Substitutions in a nanobody against a Pseudomonadota DNA-binding protein

Target, a DNA-binding protein from Pseudomonadota: MKKTLIRAASVVAASVGWTGANAHHALSANYIEEVGEVEGVVVEVFWANPHVHYYVEVTGADGSTRIWDLESSNLNGMASAGWSRDTIQVGDRIRVSGRMGREGRPRLALDRESLEIIE

Starting nanobody, numbered sequentially along the chain: QVQLVESGGGLVQAGGSLRLSCAASGFTGSIDPAWWYRQAPGKEREWVAAIKFGDGDTWYADSVKGRFTISRDNAKNTVYLQMNSLKPEDTAVYYCNVPIYDTGGDLGIYWGQGTQVTVSA

Predicted complex (target, then binder):
């Protein structure tokens, strides 16, 4: 059964030990430690540097939609992970997890190992 | 409302130069990054160049490296593509693309209408 609703930001990751260090300042510029889950339909794939982006349309319970930006690595990093332009295509329904964007922005630092292609 | 206005395309002989512009307005937040893409007849749209507005870092597709230069003017929210040593293979419609957040924080993906570049032998 397809899931048409998203539990975005419904998964609260346990705090990891960030005591005394902000070692990942570059990643923290756009993302927070909280991990969320996004499920929706891919509407664009930008296979480009500096980061590959998947734009996913998330449909709420009231039928409204919101676009999420799922940011991954540069092209060399994608290829090293075994991902290609065809791994996720426009029209696919996917579920992924990752660090949520700052300031409530609908973006997510994609954890590639979390990918689930539902259809 | 967000607007992207592309300009600067035209007809040029091989070896010539063109400078494309993409002016963005009507948004909140920052552009990060901006991209140029192109699409030739019968081909898939392909990425050409990218720039980050914050630090000015740039990236290029192999097919244009050394000939094209992407730049920006932060005050004008404008991205440029300087195209030198143009070849007939560069003939395409050129598009700029930016992700932009509106005043409510919602993300929109915007493309310009495109500007035609035609390089004749």
């Amino acid at each position: 059964m397809k899931k048409t609703l998203i539990r975005a930001a419904s998964v609260v990751a346990a705090s990891v030990g960030w005591t005394g260090a902000n070692a990942h300042h570059a990643l923290s510029a756009n993302y927070i430690e909280e991990v969320g889950e996004v499920e929706g339909v891919v509407v664009e794939v930008f296979w480009a540097n500096p980061h590959v982006h998947y734009y996913v349309e998330v449909t709420g319970a009231d039928g409204s939609t919101r676009i999420w930006d799922l940011e991954s690595s540069n092209l060399n990093g994608m290829a090293s992970a075994g991902w290609s332009r065809d791994t996720i295509q426009v029209g696919d329904r996917i579920r992924v997890s990752g660090r949520m964007g700052r300031e409530g922005r609908p973006r997510l630092a994609l954890d590639r190992e979390s990918l689930e292609i539902i259809e | 409302q967000v607007q992207l206005v592309e300009s600067g395309g035209g007809l040029v002989q091989a070896g010539g130069s063109l400078r494309l512009s993409c002016a963005a307005s009507g948004f909140t937040g920052s552009i990060d990054p901006a991209w140029w893409y192109r699409q030739a007849p019968g081909k898939e749209r392909e990425w050409v160049a990218a720039i980050k507005f914050g630090d000015g870092d740039t990236w290029y597709a192999d097919s244009v490296k050394g000939r094209f230069t992407i730049s920006r003017d932060n005050a004008k929210n404008t991205v440029y593509l300087q195209m030198n040593s143009l070849k007939p293979e560069d003939t395409a419609v050129y598009y700029c693309n930016v992700p932009i957040y509106d005043t409510g924080g919602d993300l929109g993906i915007y493309w310009g209408q495109g500007t035609q570049v035609t390089v004749s032998a």

All structures and outcomes reported here were computed rather than measured.

1. The first mutant carried isoleucine in place of Pro99, aspartate in place of Gly104, glutamate in place of Gly108 and phenylalanine in place of Ile109, all in CDR3. Ile109 had packed against target Phe46 and Tyr55, and Pro99 had grazed Tyr55. By the score, the mutant was inferior to the starting design, which remained the baseline. Ile99 packed against target Tyr55, but the pose shifted and Phe109 lay on target Val43 and Glu44, perhaps because its ring fitted the original site poorly.

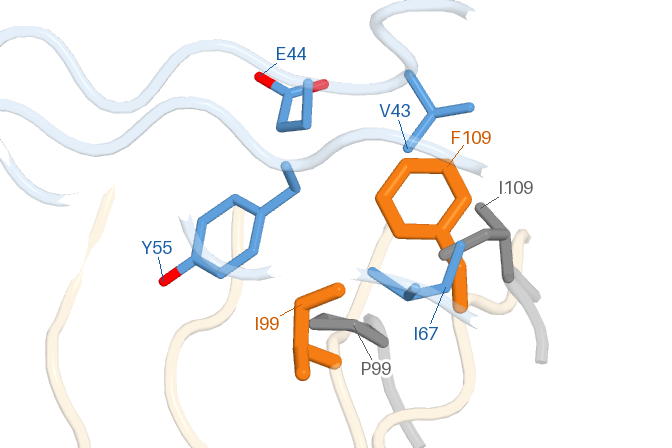
Phenylalanine in place of Ile109 and isoleucine in place of Pro99 (old side chains gray, new orange), with target Val43, Glu44 and Tyr55 (blue). Only one of the repeated predictions is pictured each time, with dashes for its possible hydrogen bonds; the text goes by what most predictions agree on, which may be fewer bonds.

2. This mutant had serine in place of Gly29, glutamate in place of Asp32, lysine in place of Asn97 and tryptophan in place of Tyr101. In CDR3, Asn97 had touched target Phe46, and Tyr101 target Arg105 and Pro106. It was far inferior by the score. No reliable pose emerged, leaving the cause unresolved.

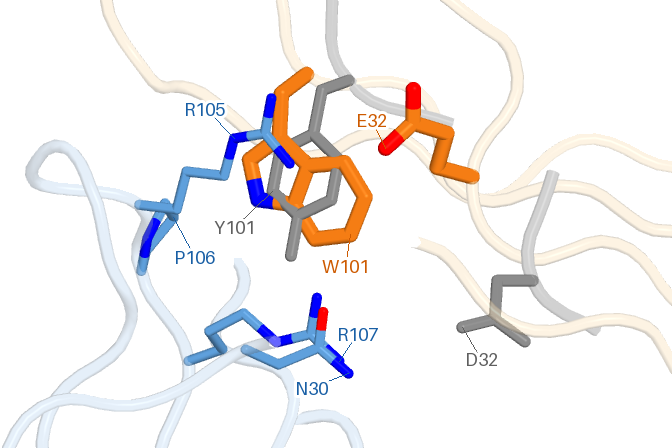
Tryptophan in place of Tyr101 and glutamate in place of Asp32, with target Asn30, Arg105 and Arg107.

3. Isoleucine in place of Gly29 was combined with phenylalanine in place of both Trp35 and Ile109, and lysine in place of Gly105. Trp35 in CDR1 had contacted target Phe46, His53 and the Asn49 backbone, and Ile109 target Phe46 and Tyr55. The combination proved far inferior and could not be placed with confidence. Disturbed packing around target Phe46 was one possible cause.

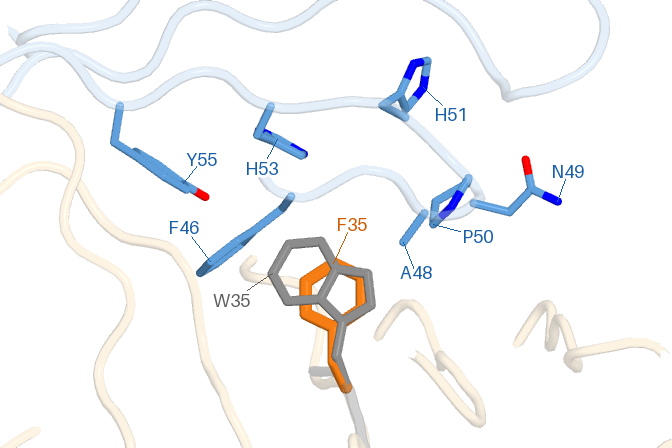
Phenylalanine in place of Trp35, overlaid on the earlier pose, with target Phe46, Asn49 and His53.

4. The substitutions were arginine in place of Asp32, valine in place of Gly105, asparagine in place of Asp106 and histidine in place of Leu107. Asp106 had formed a salt bridge with target Arg66, while Leu107 had rested on target Tyr55, Ile67 and Asp69. The score was far inferior. The pose was uncertain, though polar histidine may have suited leucine's largely hydrophobic site poorly.

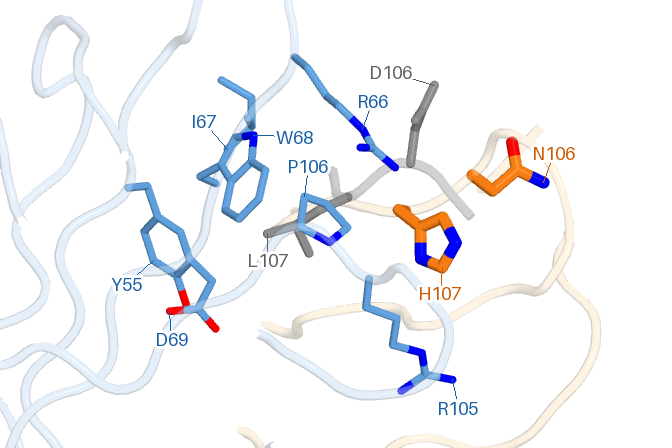
Histidine in place of Leu107 and asparagine in place of Asp106, overlaid on the earlier pose, with target Tyr55, Arg66 and Ile67.

5. Leucine was tested in place of Gly29, a CDR1 residue without stable target contact. The mutant was superior by the score and became the baseline. Leu29 made no stable contact either, but the pose shifted and binder Asp32 gained a salt bridge to target Arg107. Replacing flexible glycine may have helped indirectly, by restraining the loop.

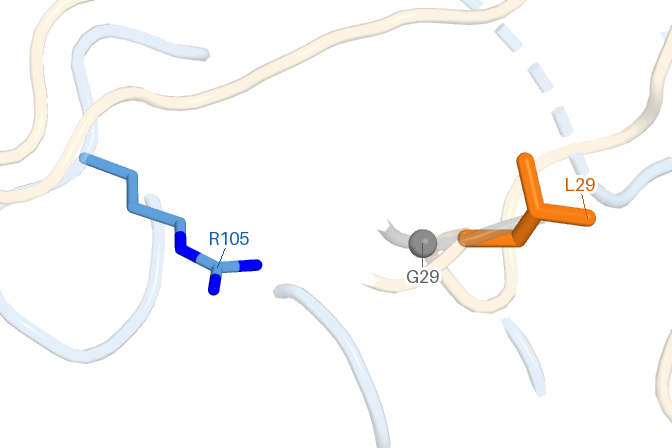
Leucine in place of Gly29, with target Arg105.

6. This mutant carried glutamate in place of Asp32, arginine in place of Asp57, aspartate in place of Tyr101 and tryptophan in place of Tyr110. Asp32 had engaged target Asn30 and Arg107, and Tyr101 target Arg105 and Pro106. By the score it was far inferior. In a shifted pose, Glu32 kept both partners, while Asp101 formed a salt bridge with target Arg105 but left Pro106. Binder Leu107 also left target Tyr55, suggesting that new charge pairing did not make up for lost packing.

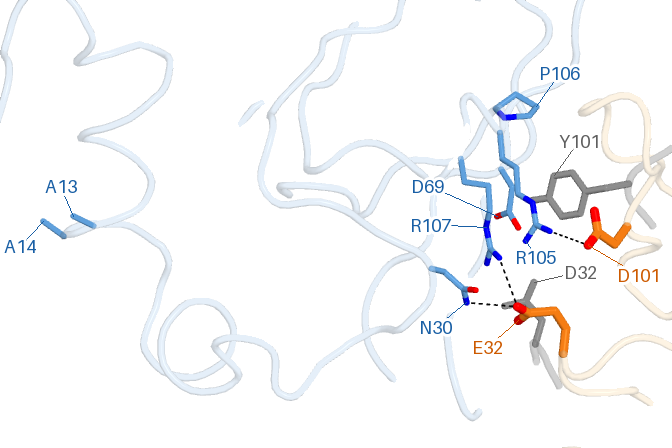
Glutamate in place of Asp32 and aspartate in place of Tyr101, with target Asn30, Arg105 and Arg107.

7. Threonine in place of Ser30 accompanied tryptophan in place of Pro33, serine in place of Asp57 and alanine in place of Pro99. Only Pro33, in CDR1, had made steady contact, with target Pro50. The result was superior, and all four substitutions entered the baseline. As the pose shifted, Trp33 spanned target Pro50, His51 and His53, and binder Ala99 and Trp35 reached target Tyr55. Broader packing probably contributed.

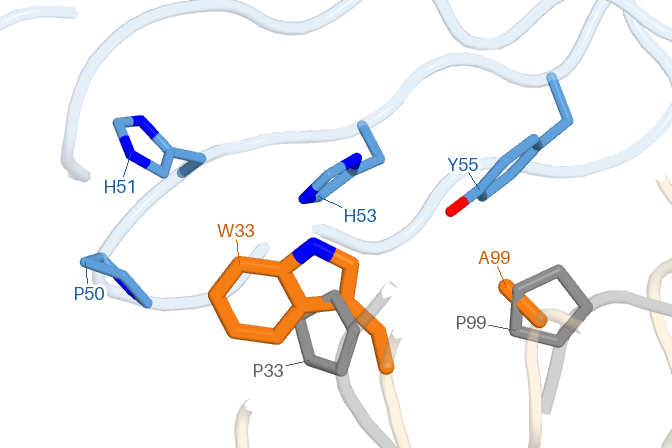
Tryptophan in place of Pro33 and alanine in place of Pro99, with target Pro50, His51, His53 and Tyr55.

8. The mutant had histidine in place of Trp59, phenylalanine in place of both Ala99 and Ile109, and glutamate in place of Tyr101. All four old residues had touched the target: Trp59 at Asn49 and Pro50, Ala99 and Ile109 around Tyr55, and Tyr101 from Arg105 to Arg107. It scored as far inferior. No dependable pose was found; two added rings may have crowded target Tyr55.

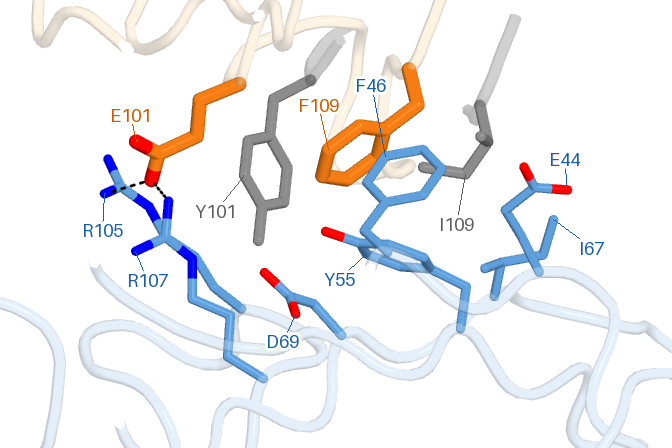
Phenylalanine in place of Ile109 and glutamate in place of Tyr101, with target Phe46, Tyr55, Arg105 and Arg107.

9. Phenylalanine alone was introduced in place of Ile109, which had packed against target Glu44, Phe46 and Tyr55. This mutant was far inferior by the score. Phe109 kept the same neighbors, but binder Ala99 lost contact with target Tyr55, suggesting that the ring was too bulky for close packing.

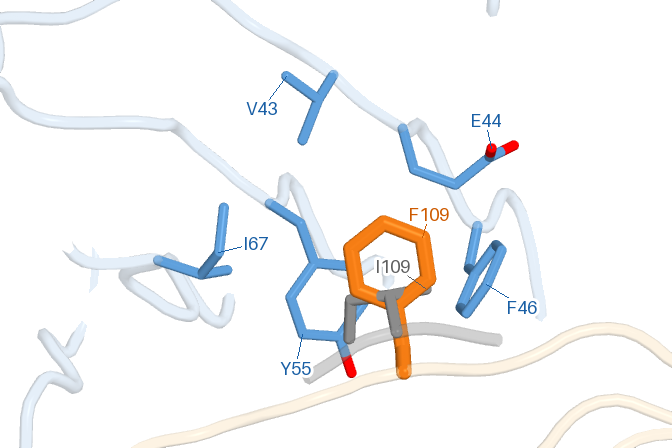
Phenylalanine in place of Ile109, with target Glu44, Phe46 and Tyr55.

10. Methionine stood in place of Trp33, whose ring had covered target Pro50, His51 and His53. A far inferior score followed. Met33 held no steady contact, and binder Tyr37, Ala99 and Tyr101 also lost interactions. A flexible chain apparently could not replace the broad, flat indole.

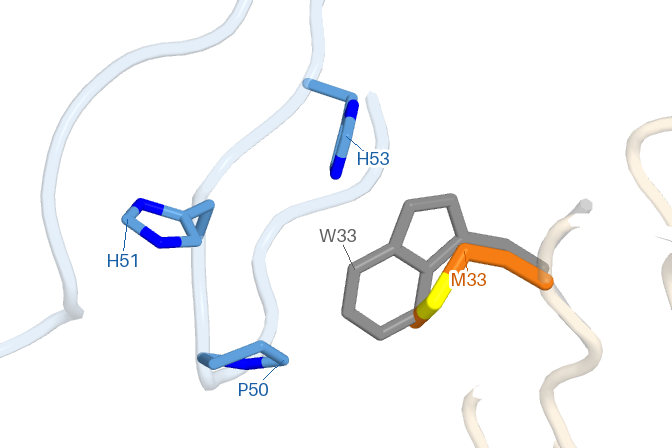
Methionine in place of Trp33, with target Pro50, His51 and His53.

11. This mutant combined tryptophan in place of Phe53, asparagine in place of Gly105, arginine in place of Asp106 and valine in place of Ile109. Gly105 had brushed target Arg66 and Pro106, Asp106 had paired with Arg66, and Ile109 had contacted target Glu44, Phe46 and Tyr55. Superior by the score, it became the baseline. Asn105 hydrogen-bonded to the target Glu103 backbone, Val109 kept isoleucine's partners, and Leu107 gained target Trp68; Trp53 made no stable contact. Arg106 lay against target Arg66 despite their like charges, so the salt bridge appeared dispensable here. No single substitution could be credited.

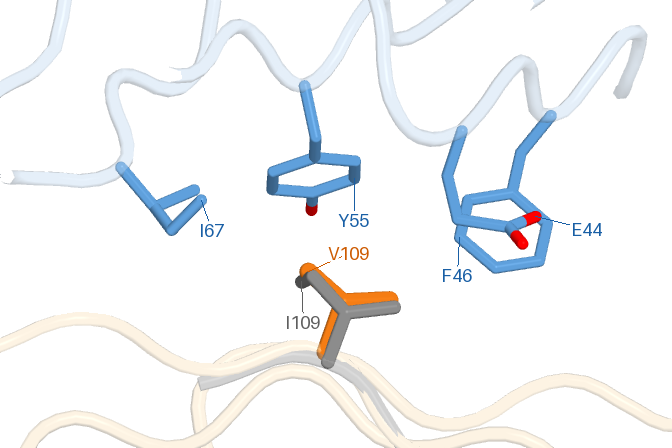
Valine in place of Ile109, with target Glu44, Phe46 and Tyr55.

12. Glycine in place of Asn105 and aspartate in place of Arg106 were joined by alanine in place of Leu107 and phenylalanine in place of Val109. The old residues had contacted target Glu103, Arg66 and the strands around Tyr55. The mutant was far inferior, with no trustworthy pose. Shortening residue 107 and enlarging residue 109 plausibly spoiled the fit.

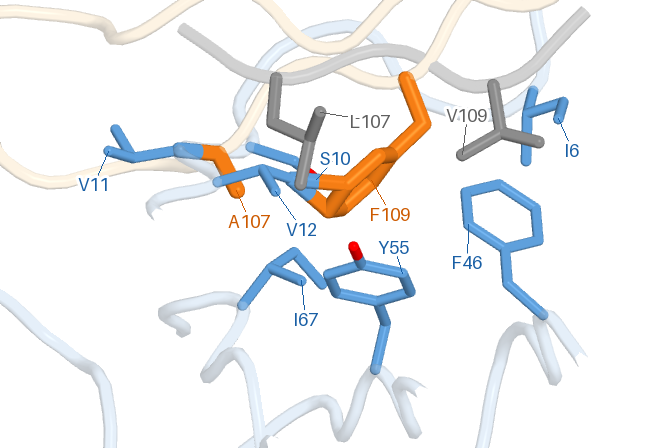
Phenylalanine in place of Val109 and alanine in place of Leu107, with target Phe46, Tyr55 and Ile67.

13. The substitutions were phenylalanine in place of both Asp32 and Tyr101, valine in place of Asn105 and methionine in place of Val109. Asp32 and Tyr101 had made polar contacts with target Arg107, and Asn105 with target Glu103; Val109 had adjoined target Phe46. By the score, the result was far inferior. Its pose was unresolved, but removing those polar groups may have contributed.

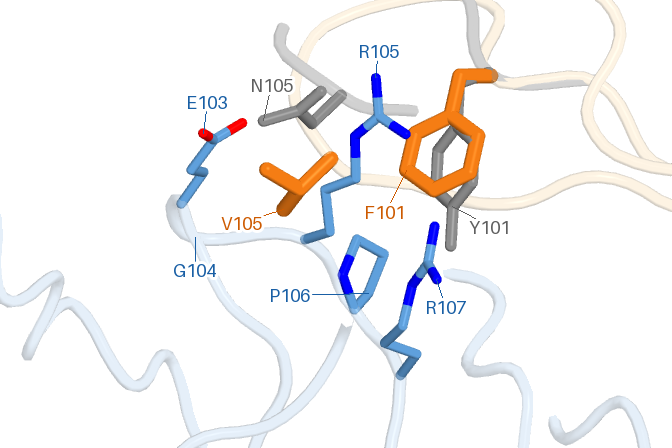
Phenylalanine in place of Tyr101 and valine in place of Asn105, overlaid on the earlier pose, with target Glu103 through Arg107.

14. Phenylalanine was put in place of Trp59, a CDR2 residue resting on target Asn49 and Pro50. The score was about level, and the baseline was retained. Phe59 kept both contacts, so a smaller ring seemed sufficient.

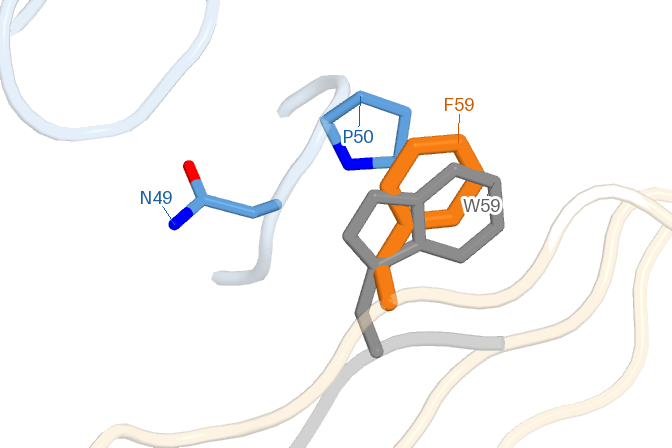
Phenylalanine in place of Trp59, with target Asn49 and Pro50.

15. Aspartate was tested in place of Asn105, which had hydrogen-bonded to the target Glu103 backbone. The mutant was comparable by the score and was not carried forward. Asp105 instead made a salt bridge with target Arg105 and a backbone hydrogen bond to target Arg66, apparently an even exchange.

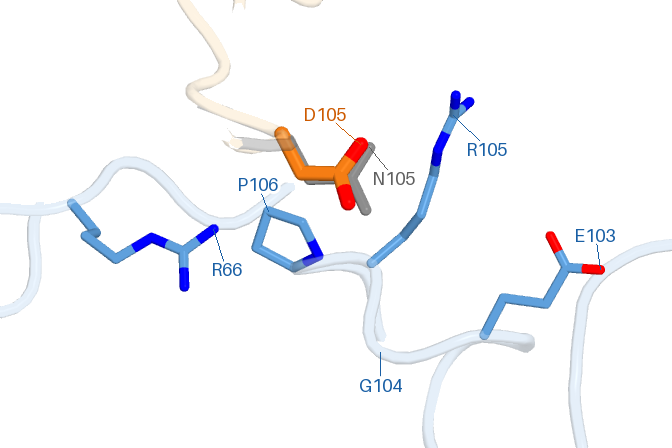
Aspartate in place of Asn105, with target Arg66, Glu103 and Arg105.

16. This mutant had threonine in place of Asp32, leucine in place of Asn97, arginine in place of Tyr101 and tyrosine in place of Asn105. Asn97 had touched target Phe46, and the others the target's Glu103 to Arg107 segment. It proved far inferior and lacked a reliable pose. Losing an acid and adding a positive charge near the target's arginines may have been unfavorable.

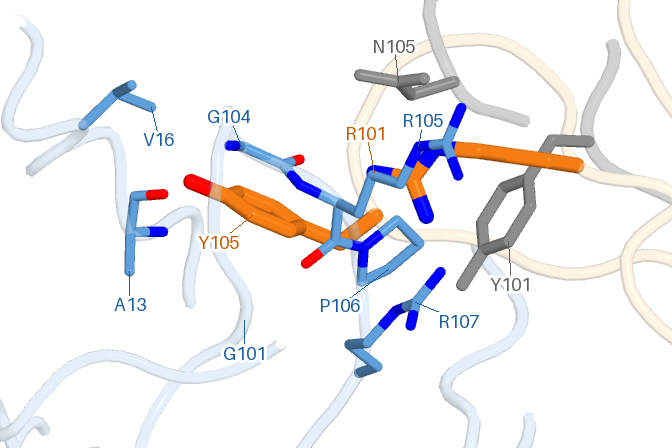
Tyrosine in place of Asn105 and arginine in place of Tyr101, overlaid on the earlier pose, with target Arg105, Pro106 and Arg107.

17. Phenylalanine in place of Trp33 came with serine in place of Asn97, glutamine in place of Asn105 and aspartate in place of Val109. Trp33 had covered target Pro50, His51 and His53, Asn97 and Val109 had met target Phe46, and Asn105 target Glu103. The score was far inferior. Placement was uncertain, although a carboxylate would probably be ill suited beside target Glu44 and Phe46.

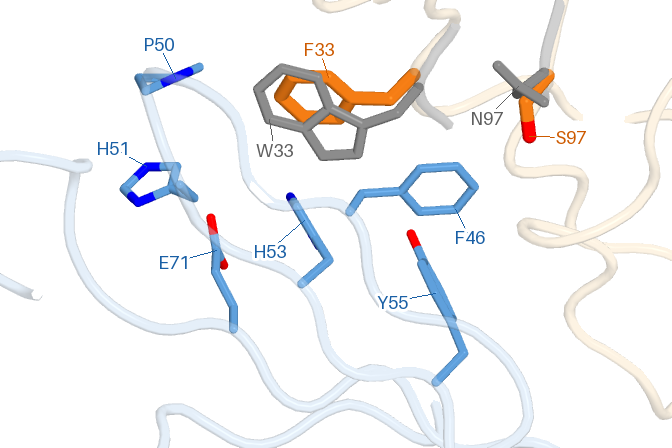
Phenylalanine in place of Trp33 and serine in place of Asn97, overlaid on the earlier pose, with target Phe46, Pro50, His51 and His53.

18. The mutant carried arginine in place of Trp33, serine in place of both Lys52 and Arg106, and glutamate in place of Tyr101. Trp33 and Tyr101 had packed around target His51 and Pro106, respectively; Arg106 had touched target Arg66, and Lys52 had grazed target Asn30. It was far inferior by the score. No pose could be assigned confidently, possibly reflecting the loss of both aromatic residues.

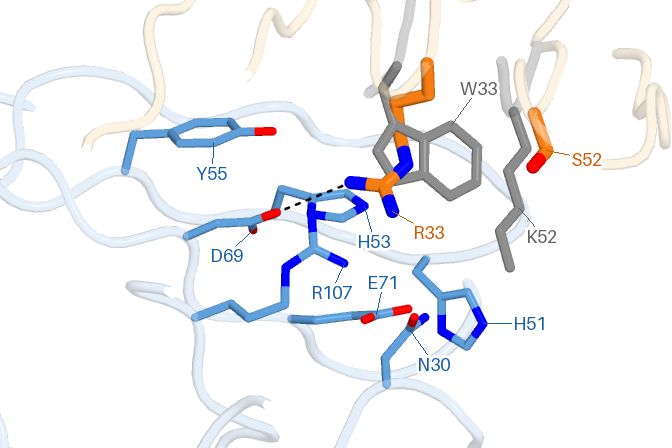
Arginine in place of Trp33 and serine in place of Lys52, with target Asn30, His51 and His53.

The best design was mutant 11, far superior to the start by the score. It had accumulated Leu29, Thr30, Trp33, Trp53, Ser57, Ala99, Asn105, Arg106 and Val109.

Final nanobody: QVQLVESGGGLVQAGGSLRLSCAASGFTLTIDWAWWYRQAPGKEREWVAAIKWGDGSTWYADSVKGRFTISRDNAKNTVYLQMNSLKPEDTAVYYCNVAIYDTGNRLGVYWGQGTQVTVSA

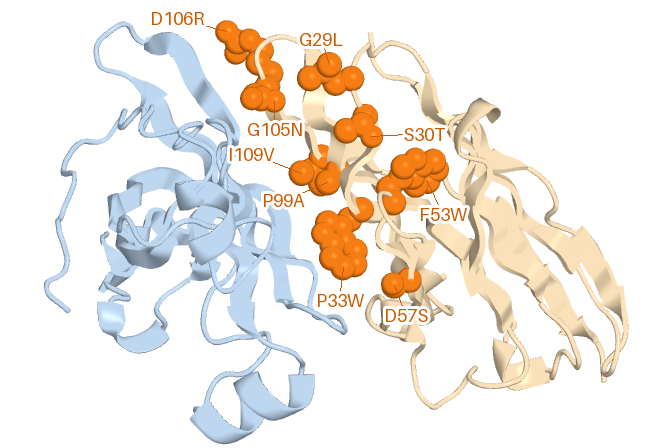
The final complex, with the target pale blue, the binder pale orange and side chains that differ from the start as orange spheres.

The predictions favored a binder that packed closely over target Phe46, Pro50, His53 and Tyr55. Binder Trp33 and Trp35 supplied broad aromatic surfaces, flanked by framework Tyr37, Trp47 and Trp111, while either tryptophan or phenylalanine served at position 59. Around target Tyr55, the favored binder residues were aliphatic: Ala99, Leu107 and valine or isoleucine at 109. Binder Asp32 and Tyr101 complemented target Arg107 with a negative charge and a hydrogen-bonding ring. Binder position 105 accepted asparagine or aspartate, and leucine was preferred to glycine at 29 despite making no steady contact.

The clearest substitutions to avoid, each tested alone, were phenylalanine at 109 and methionine at 33. The predictions also disfavored every mutant that replaced binder Asp32, Trp35, Asn97, Tyr101 or Leu107, although those residues were only ever changed alongside others.